User: How does a nanobody grip a protein surface where exposed hydrophobic side chains lie among charged ones? The target is an XdhC-CoxI domain-containing protein.

Target sequence: MRDILPEIEKWQQEGEEIALATVVRASGSAPRPVGAKLAVTASGRMVGSVSGGCVEGAVFETAREVIKTGQPQLVHYGISDEMAWDVGLSCGGQIDVFIEKLV

Starting nanobody: QWQLVESGGGLVQAGGSLRLSCTASGFTFTDYLMGWYRQTAGNEREWVAFISDGGETFYADSVKGRFTISRDNAKNTVYLQMNSLKPEDTAVYYCAAHPYGSTGATHWGQGTPVTVSS

This is the structural model for those sequences.
């Protein structure tokens, strides 16, 4: 959180609508630990990471929906070694991510 | 068969406090993100707070700074400490269990009514 907080504060001062994604459970060879965070703006800016690049695109799309509705979501992502290989990343395992709108 | 049993609701004056409890049985408590929702007549249920099995907490903006969620995994119990209560907090409060690997809550309590008088 501390490493992304300055950018979040800057976006809030600019009037951006922001969602915050937090890893709440991780198993297997998941690349980011519980507590890892990703912030996403309605305009498409991102800072942080929940999967080291493996599912950030899917998280981004859900985060924009959360911004629109104001309703948080708990989402499960399975990251296979084959999926990580296709994108050239070192990731795998399972994560659950809680996505909420920031004020 | 699983159960979620809420308690601690009641009538309280504005500015007062209540502590809600929800005791779970019949499922593996630590496989669930636990939470509280509330509902006023004629409206959809509104989420209030969630807590992960590891103790990470999440709050709706309307309750941040006033409500605290906690859980005791040894007792299969989740709590909601509600401070600085306002009349707009009046609702039926529901305990919910949200399994990891799913986007929806699968277990709901019967609800405990909370009334905050001015």
């Amino acid at each position: 959180m501390r490493d992304i907080l300055p950018e979040i504060e800057k976006w809030q001062q600019e009037g951006e609508e922001i969602a915050l994604a937090t890893v709440v459970r991780a198993s297997g060879s998941a690349p980011r630990p519980v507590g890892a965070k990703l912030a996403v703006t309605a305009s498409g800016r991102m800072v942080g990471s929940v999967s080291g690049g493996c599912v950030e695109g899917a998280v981004f799309e859900t985060a924009r929906e959360v911004i629109k509705t104001g309703q948080p979501q708990l989402v499960h992502y399975g990251i296979s070694d084959e999926m990580a290989w296709d994108v050239g990343l070192s990731c795998g395992g399972q994560i659950d991510v809680f996505i909420e709108k920031l004020v | 068969q699983w159960q979620l049993v809420e308690s601690g609701g009641g009538l309280v004056q504005a500015g007062g406090s209540l502590r809600l409890s929800c005791t779970a049985s019949g499922f593996t408590f630590t496989d669930y993100l636990m939470g509280w929702y509330r509902q006023t007549a004629g409206n959809e249920r509104e989420w209030v707070a969630f807590i992960s099995d590891g103790g990470e907490t999440f709050y709706a903006d309307s309750v941040k700074g006033r409500f605290t969620i906690s859980r005791d995994n040894a007792k299969n119990t989740v709590y909601l400490q509600m401070n600085s209560l306002k009349p707009e907090d009046t609702a039926v409060y529901y305990c919910a269990a949200h399994p990891y690997g799913s986007t929806g809550a699968t277990h709901w309590g019967q609800g405990t009514p909370v009334t905050v008088s001015s």

Expert: It has to cover the greasy parts of a mostly beta-strand surface while leaving the charges with partners or water. The structures and binding effects discussed here are computed predictions, plausible but unmeasured. Residues are numbered sequentially along each chain, not by an antibody scheme, and every edit is to the binder.

User: Characterise the effect on binding of isoleucine in place of Leu33.

Expert: Unfavourable: predicted binding suffers. Leu33, in CDR1, rests against target Leu74, and the variant has no reliable pose. Isoleucine branches nearer the backbone, which may spoil the fit. The starting design remains the parent sequence, the best so far and the basis for the next variant.

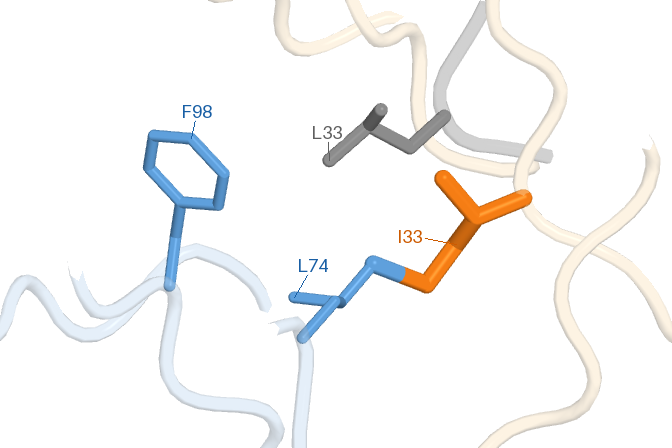
Isoleucine (orange) in place of Leu33 (gray), with target Leu74 and Phe98 in blue. Throughout, dashed lines are the polar contacts of just the one model drawn; the text counts only contacts that most of the models share.

User: What is the outcome of tyrosine in place of Glu56?

Expert: Improved binding is predicted. The CDR2 glutamate only grazes target Thr22 and Gly35, whereas tyrosine lies against target Val34 and Gly35, and binder Leu33 gains contact with target Phe98. A ring probably suits this uncharged loop patch better than a carboxylate does. Tyr56 joins the parent sequence.

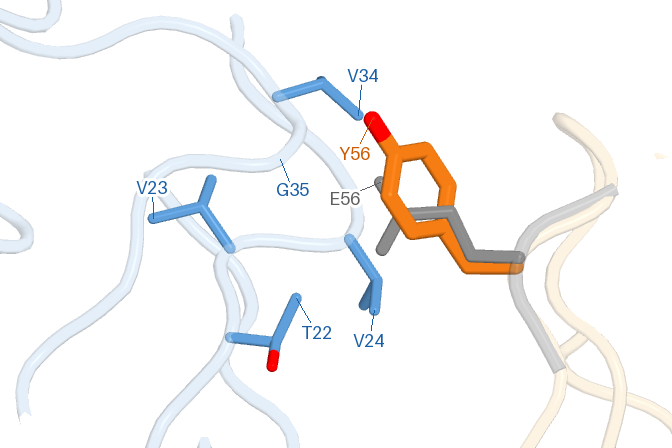
Tyrosine in place of Glu56, with target Thr22, Val24, Val34 and Gly35.

User: Do tryptophan in place of Thr30, phenylalanine in place of Asp53 and tryptophan in place of His98 make the binder less effective?

Expert: Yes, far less effective, as modelled. In the parent sequence, Thr30 skims target Arg25, Asp53 skims target Val24 and Arg25, and His98 skims target Leu74. The variant has no dependable placement. Large rings in all three CDRs may crowd the interface, but no single edit can be blamed.

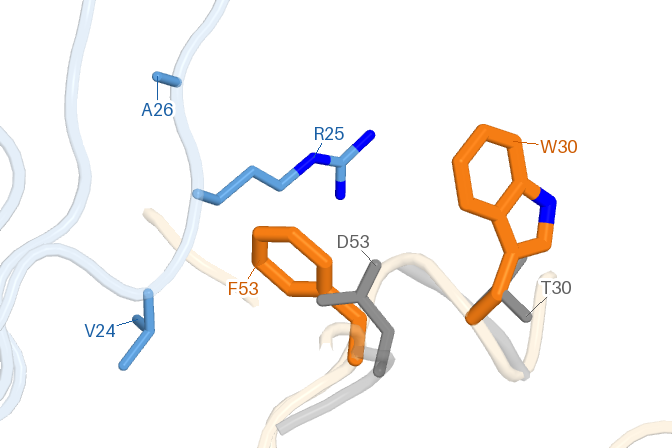
Phenylalanine in place of Asp53 and tryptophan in place of Thr30, overlaid on the earlier pose with target Val24, Arg25 and Ala26.

User: Does a variant with tryptophan in place of Phe58, phenylalanine in place of His98 and asparagine in place of Gly101 retain, exceed or fall short of the parent sequence's binding?

Expert: It is predicted to fall far short. Phe58, in CDR2, covers target Thr22, Val24 and Phe98. In CDR3, His98 brushes target Leu74 and the Gly101 backbone hydrogen-bonds to target Asp96. Added bulk could disturb any of these, and the variant's pose is too uncertain to say which.

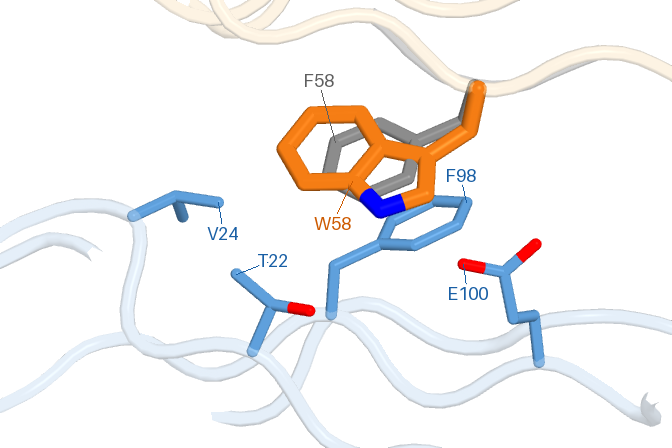
Tryptophan in place of Phe58, overlaid on the earlier pose with target Thr22, Val24, Phe98 and Glu100.

User: Would phenylalanine in place of Tyr100 make a stronger or weaker candidate?

Expert: Much weaker, the prediction suggests. Tyr100, in CDR3, nestles against target Val24, Arg25, Leu74 and Asp96. Without its hydroxyl no convincing complex forms, though the contacts do not show why.

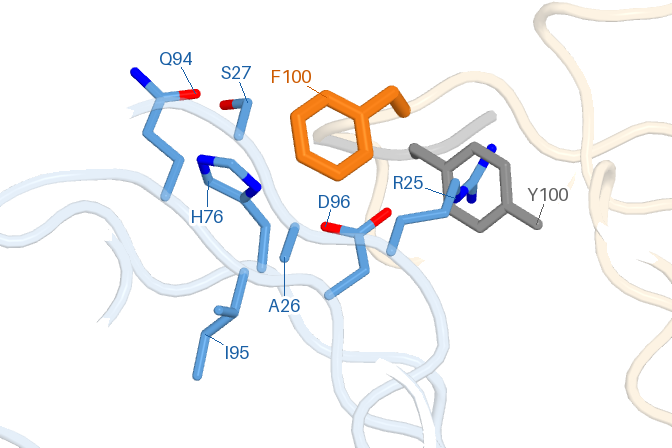
Phenylalanine in place of Tyr100, with target Arg25, His76, Gln94 and Asp96.

User: How does asparagine in place of Thr103 affect binding?

Expert: Favourably: predicted binding improves. This CDR3 threonine has no consistent target contact in the parent sequence, and asparagine only just reaches target Leu74. Binder Tyr56, however, gains a hydrogen bond to the backbone of target Val34, so the benefit may be indirect. Asn103 is carried forward.

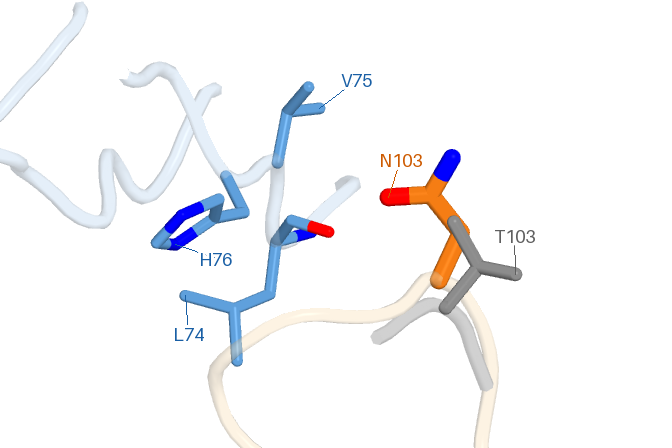
Asparagine in place of Thr103, with target Leu74, Val75 and His76.

User: Characterise the outcome of tyrosine in place of Asn103.

Expert: Severely impaired binding is expected. Asparagine lightly touches target Leu74, while the tyrosine variant cannot be placed with confidence. There may be too little room for a ring, and Asn103 stays.

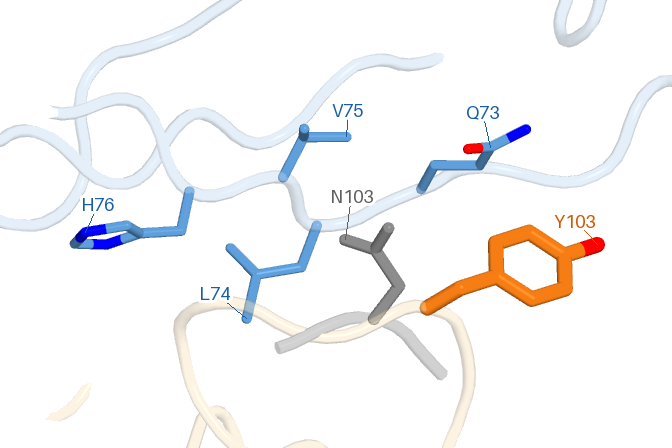
Tyrosine in place of Asn103, overlaid on the earlier pose with target Gln73, Leu74, Val75 and His76.

User: Does lysine in place of Asp31 render the binder less effective?

Expert: Yes, far less effective in the prediction. Asp31, in CDR1, forms a salt bridge with target Arg25. Lysine would set one positive charge against another, which probably explains why no clear pose emerges.

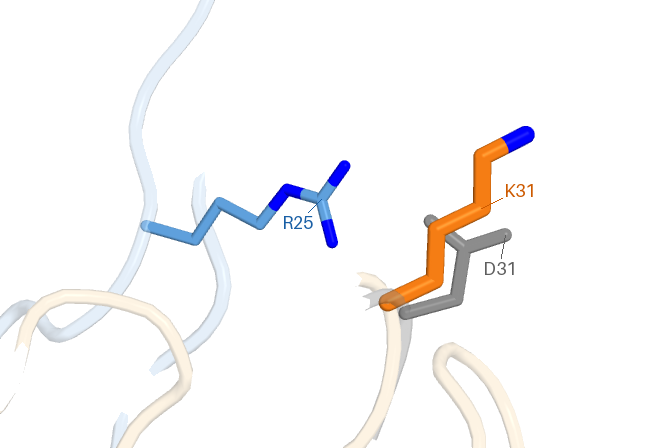
Lysine in place of Asp31, overlaid on the earlier pose with target Arg25.

User: With Asn103 present, does phenylalanine in place of Tyr100 match, exceed or fall short of the parent sequence?

Expert: Its computed binding falls far short. Tyrosine here leans on target Arg25, Leu74 and Asp96, and removing the hydroxyl again leaves the complex uncertain. The parent sequence keeps Tyr100.

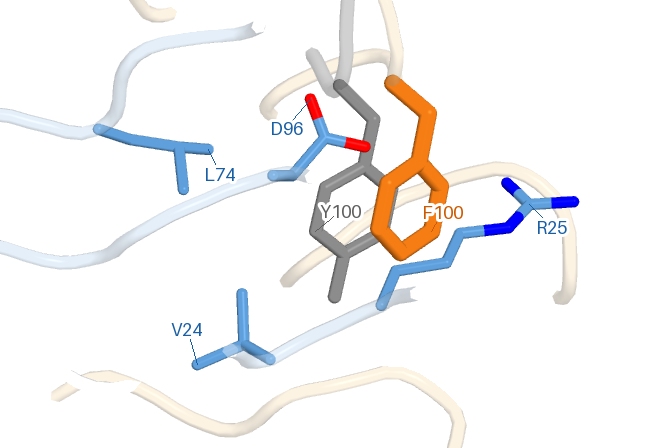
Phenylalanine in place of Tyr100, with target Val24, Arg25, Leu74 and Asp96.

User: Is a variant with tyrosine in place of Ser102 stronger or weaker?

Expert: Weaker, by prediction. Serine and tyrosine alike only graze target Leu74 and His76 from CDR3. The ring adds no real packing, but the contacts do not explain the decline.

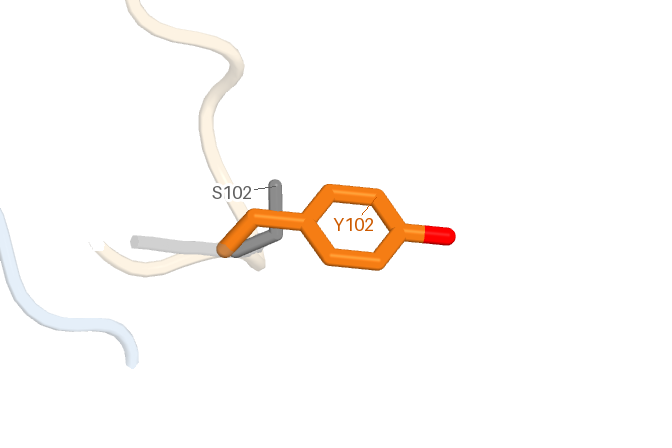
Tyrosine in place of Ser102, with no target residue close enough to be drawn.

User: Characterise the effect of leucine in place of Tyr56, arginine in place of His98 and phenylalanine in place of Tyr100.

Expert: Favourable: modelled binding improves. Leu56 gives up tyrosine's hydrogen bond and its contact with target Gly35, and sits against target Val24 and Val34. Arg98 presses on target Leu74, which histidine hardly reaches, perhaps thanks to its longer chain. Phe100 keeps tyrosine's partners and adds target Val24, from which binder Ser52 eases away.

Better hydrophobic coverage may be the reason, but no edit earns the credit separately. Since phenylalanine alone fares badly, its value seems to depend on the accompanying edits. All three enter the parent sequence.

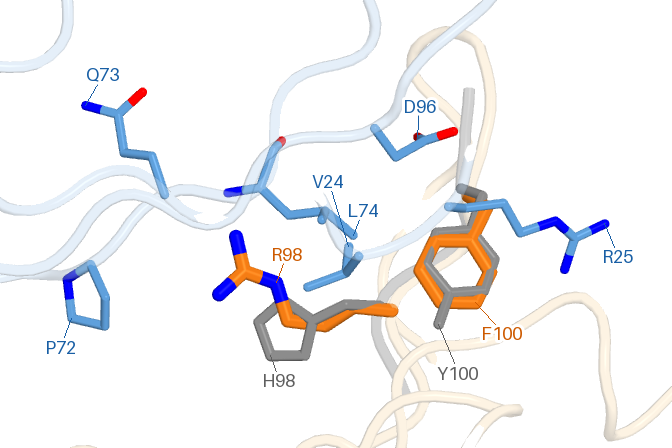
Phenylalanine in place of Tyr100 and arginine in place of His98, with target Val24, Arg25, Leu74 and Asp96.

User: What comes of leucine in place of Ser52, leucine in place of Pro99 and glutamate in place of Ser102?

Expert: Greatly impaired binding is predicted. The original residues make only glancing contact with target Val24, Leu74 and His76, respectively, yet the variant lacks a trustworthy pose. Crowding or a change in CDR3 shape is possible, though the edits cannot be separated.

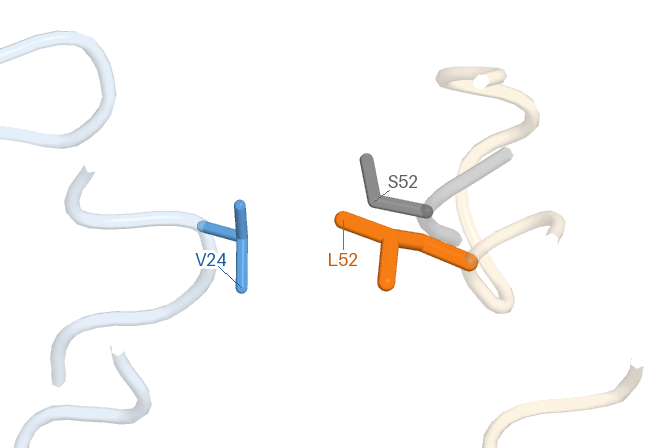
Leucine in place of Ser52, with target Val24.

User: Does asparagine in place of Phe58 make the binder less effective?

Expert: Yes, much less effective, as computed. Asparagine hydrogen-bonds to target Glu100 but forfeits the ring's packing against target Thr22, Val24 and Phe98. Binder Trp47 picks up target Glu100 and binder Phe50 picks up target Val24, while binder Phe100 loses target Leu74. The new contacts apparently cannot make up for the ring.

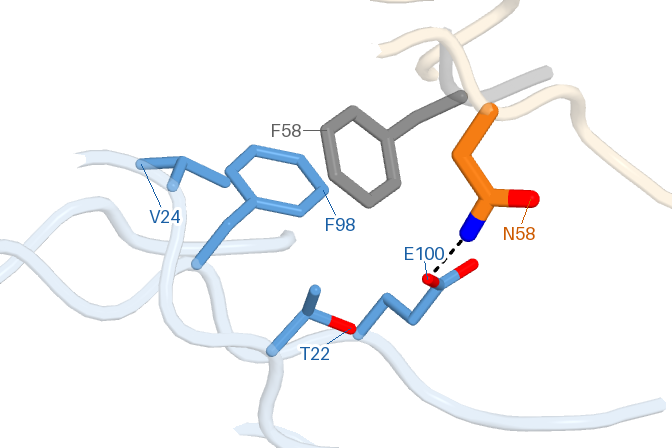
Asparagine in place of Phe58, with target Thr22, Val24, Phe98 and Glu100.

User: How does a variant with asparagine in place of Ser52, glutamine in place of Phe58 and glutamate in place of Phe100 compare with the parent sequence?

Expert: Its expected binding falls far short. Ser52 scarcely meets target Val24, but both rings lie against it, and the variant finds no settled pose. Losing those rings and bringing an acid near target Asp96 could each contribute.

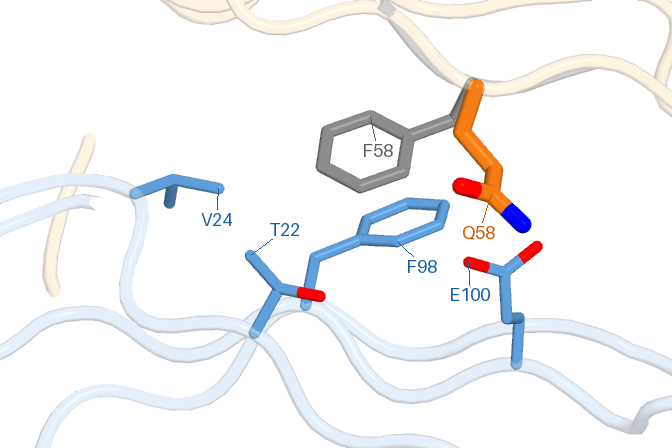
Glutamine in place of Phe58, overlaid on the earlier pose with target Thr22, Val24, Phe98 and Glu100.

User: Would tryptophan in place of Asp31, aspartate in place of Phe58 and histidine in place of Tyr59 give a stronger or weaker candidate?

Expert: Far weaker, according to the prediction. The edits remove the salt bridge to target Arg25 and the ring over target Thr22, Val24 and Phe98, and alter a CDR2 residue that brushes target Glu100. No reliable complex emerges, and each edit's share is unknown.

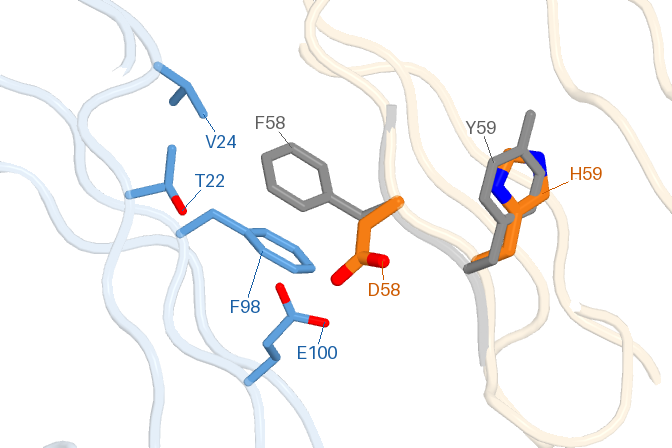
Aspartate in place of Phe58 and histidine in place of Tyr59, overlaid on the earlier pose with target Thr22, Val24, Phe98 and Glu100.

User: What effect does tyrosine in place of Phe58 have?

Expert: An unfavourable one: predicted binding suffers badly. The ring survives, but the pose becomes uncertain. The space bounded by target Thr22, Val24 and Phe98 may not accommodate an extra hydroxyl.

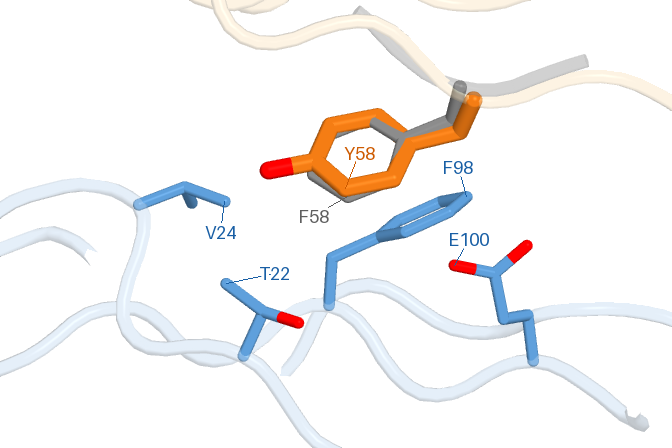
Tyrosine in place of Phe58, with target Thr22, Val24, Phe98 and Glu100.

User: Characterise the outcome of serine in place of Leu56.

Expert: Sharply impaired binding, as modelled. Leucine spans target Val24 and Val34, and the variant has no well-defined placement. Serine is probably too short and polar to cover them.

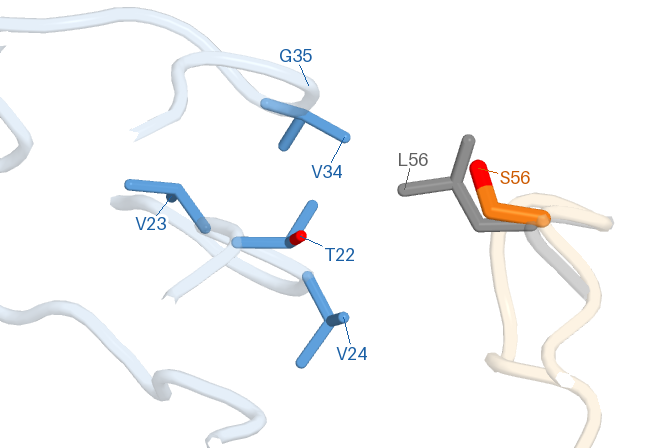
Serine in place of Leu56, overlaid on the earlier pose with target Val24, Val34 and Gly35.

User: Does lysine in place of Phe100 render the binder less effective?

Expert: Yes, it is predicted to be far less effective. The ring fits among target Val24, Arg25, Leu74 and Asp96, whereas lysine yields no credible pose. Although it could pair with the aspartate, it lacks a flat face and may be repelled by the arginine.

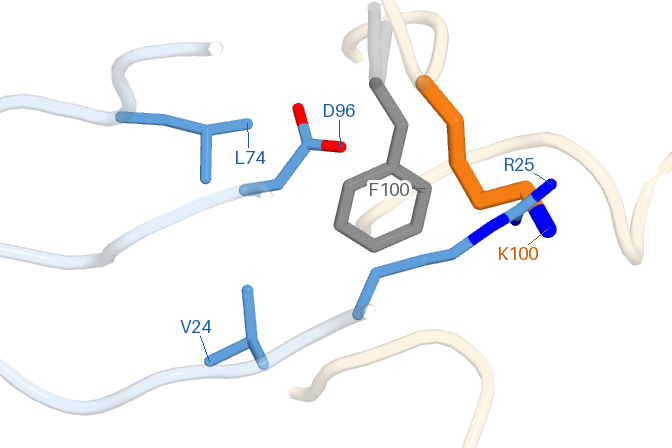
Lysine in place of Phe100, overlaid on the earlier pose with target Val24, Arg25, Leu74 and Asp96.

User: Which design comes out best overall?

Expert: The one carrying Leu56, Arg98, Phe100 and Asn103. Its interface is confidently modelled, and its predicted binding is far better than the starting design's.

Its sequence: QWQLVESGGGLVQAGGSLRLSCTASGFTFTDYLMGWYRQTAGNEREWVAFISDGGLTFYADSVKGRFTISRDNAKNTVYLQMNSLKPEDTAVYYCAARPFGSNGATHWGQGTPVTVSS

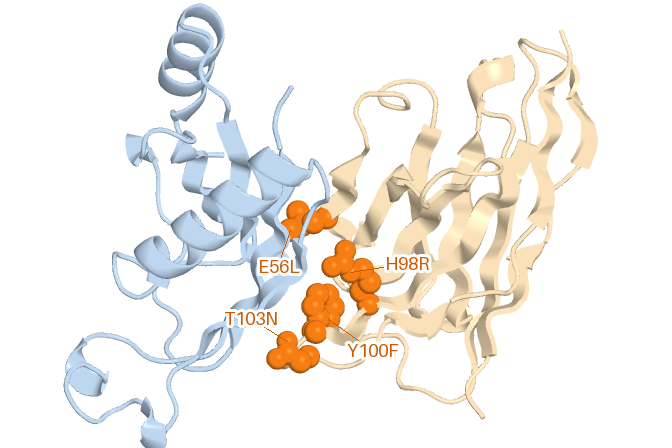
The whole final complex, with the target pale blue, the binder pale orange and side chains that differ from the start as orange spheres.

User: What does this target want from a binder?

Expert: The predictions favour hydrophobic cover over target Val24, Val34, Leu74 and Phe98. On the binder, that means phenylalanine at 58, leucine at 33, a sizeable hydrophobic side chain at 56 and an aromatic ring at 100, with Phe50 and Arg98 alongside. Phenylalanine at 100 is favoured only in the variant that also brings Leu56 and Arg98. Framework Trp47 and Asp61 extend the interface to target Pro72 and Val103.

They also favour partners for the target's charges. In the best design, target Arg25 forms salt bridges with binder Asp31 and Asp53 and a hydrogen bond with the binder's Thr30 backbone, while target Asp96 bonds to the binder's Gly101 backbone. Asparagine is preferred at binder position 103.

In the binder, the predictions argue against a positive charge at 31, isoleucine at 33, serine at 56, polar groups at 58, a charge at 100, and tyrosine at 102 or 103.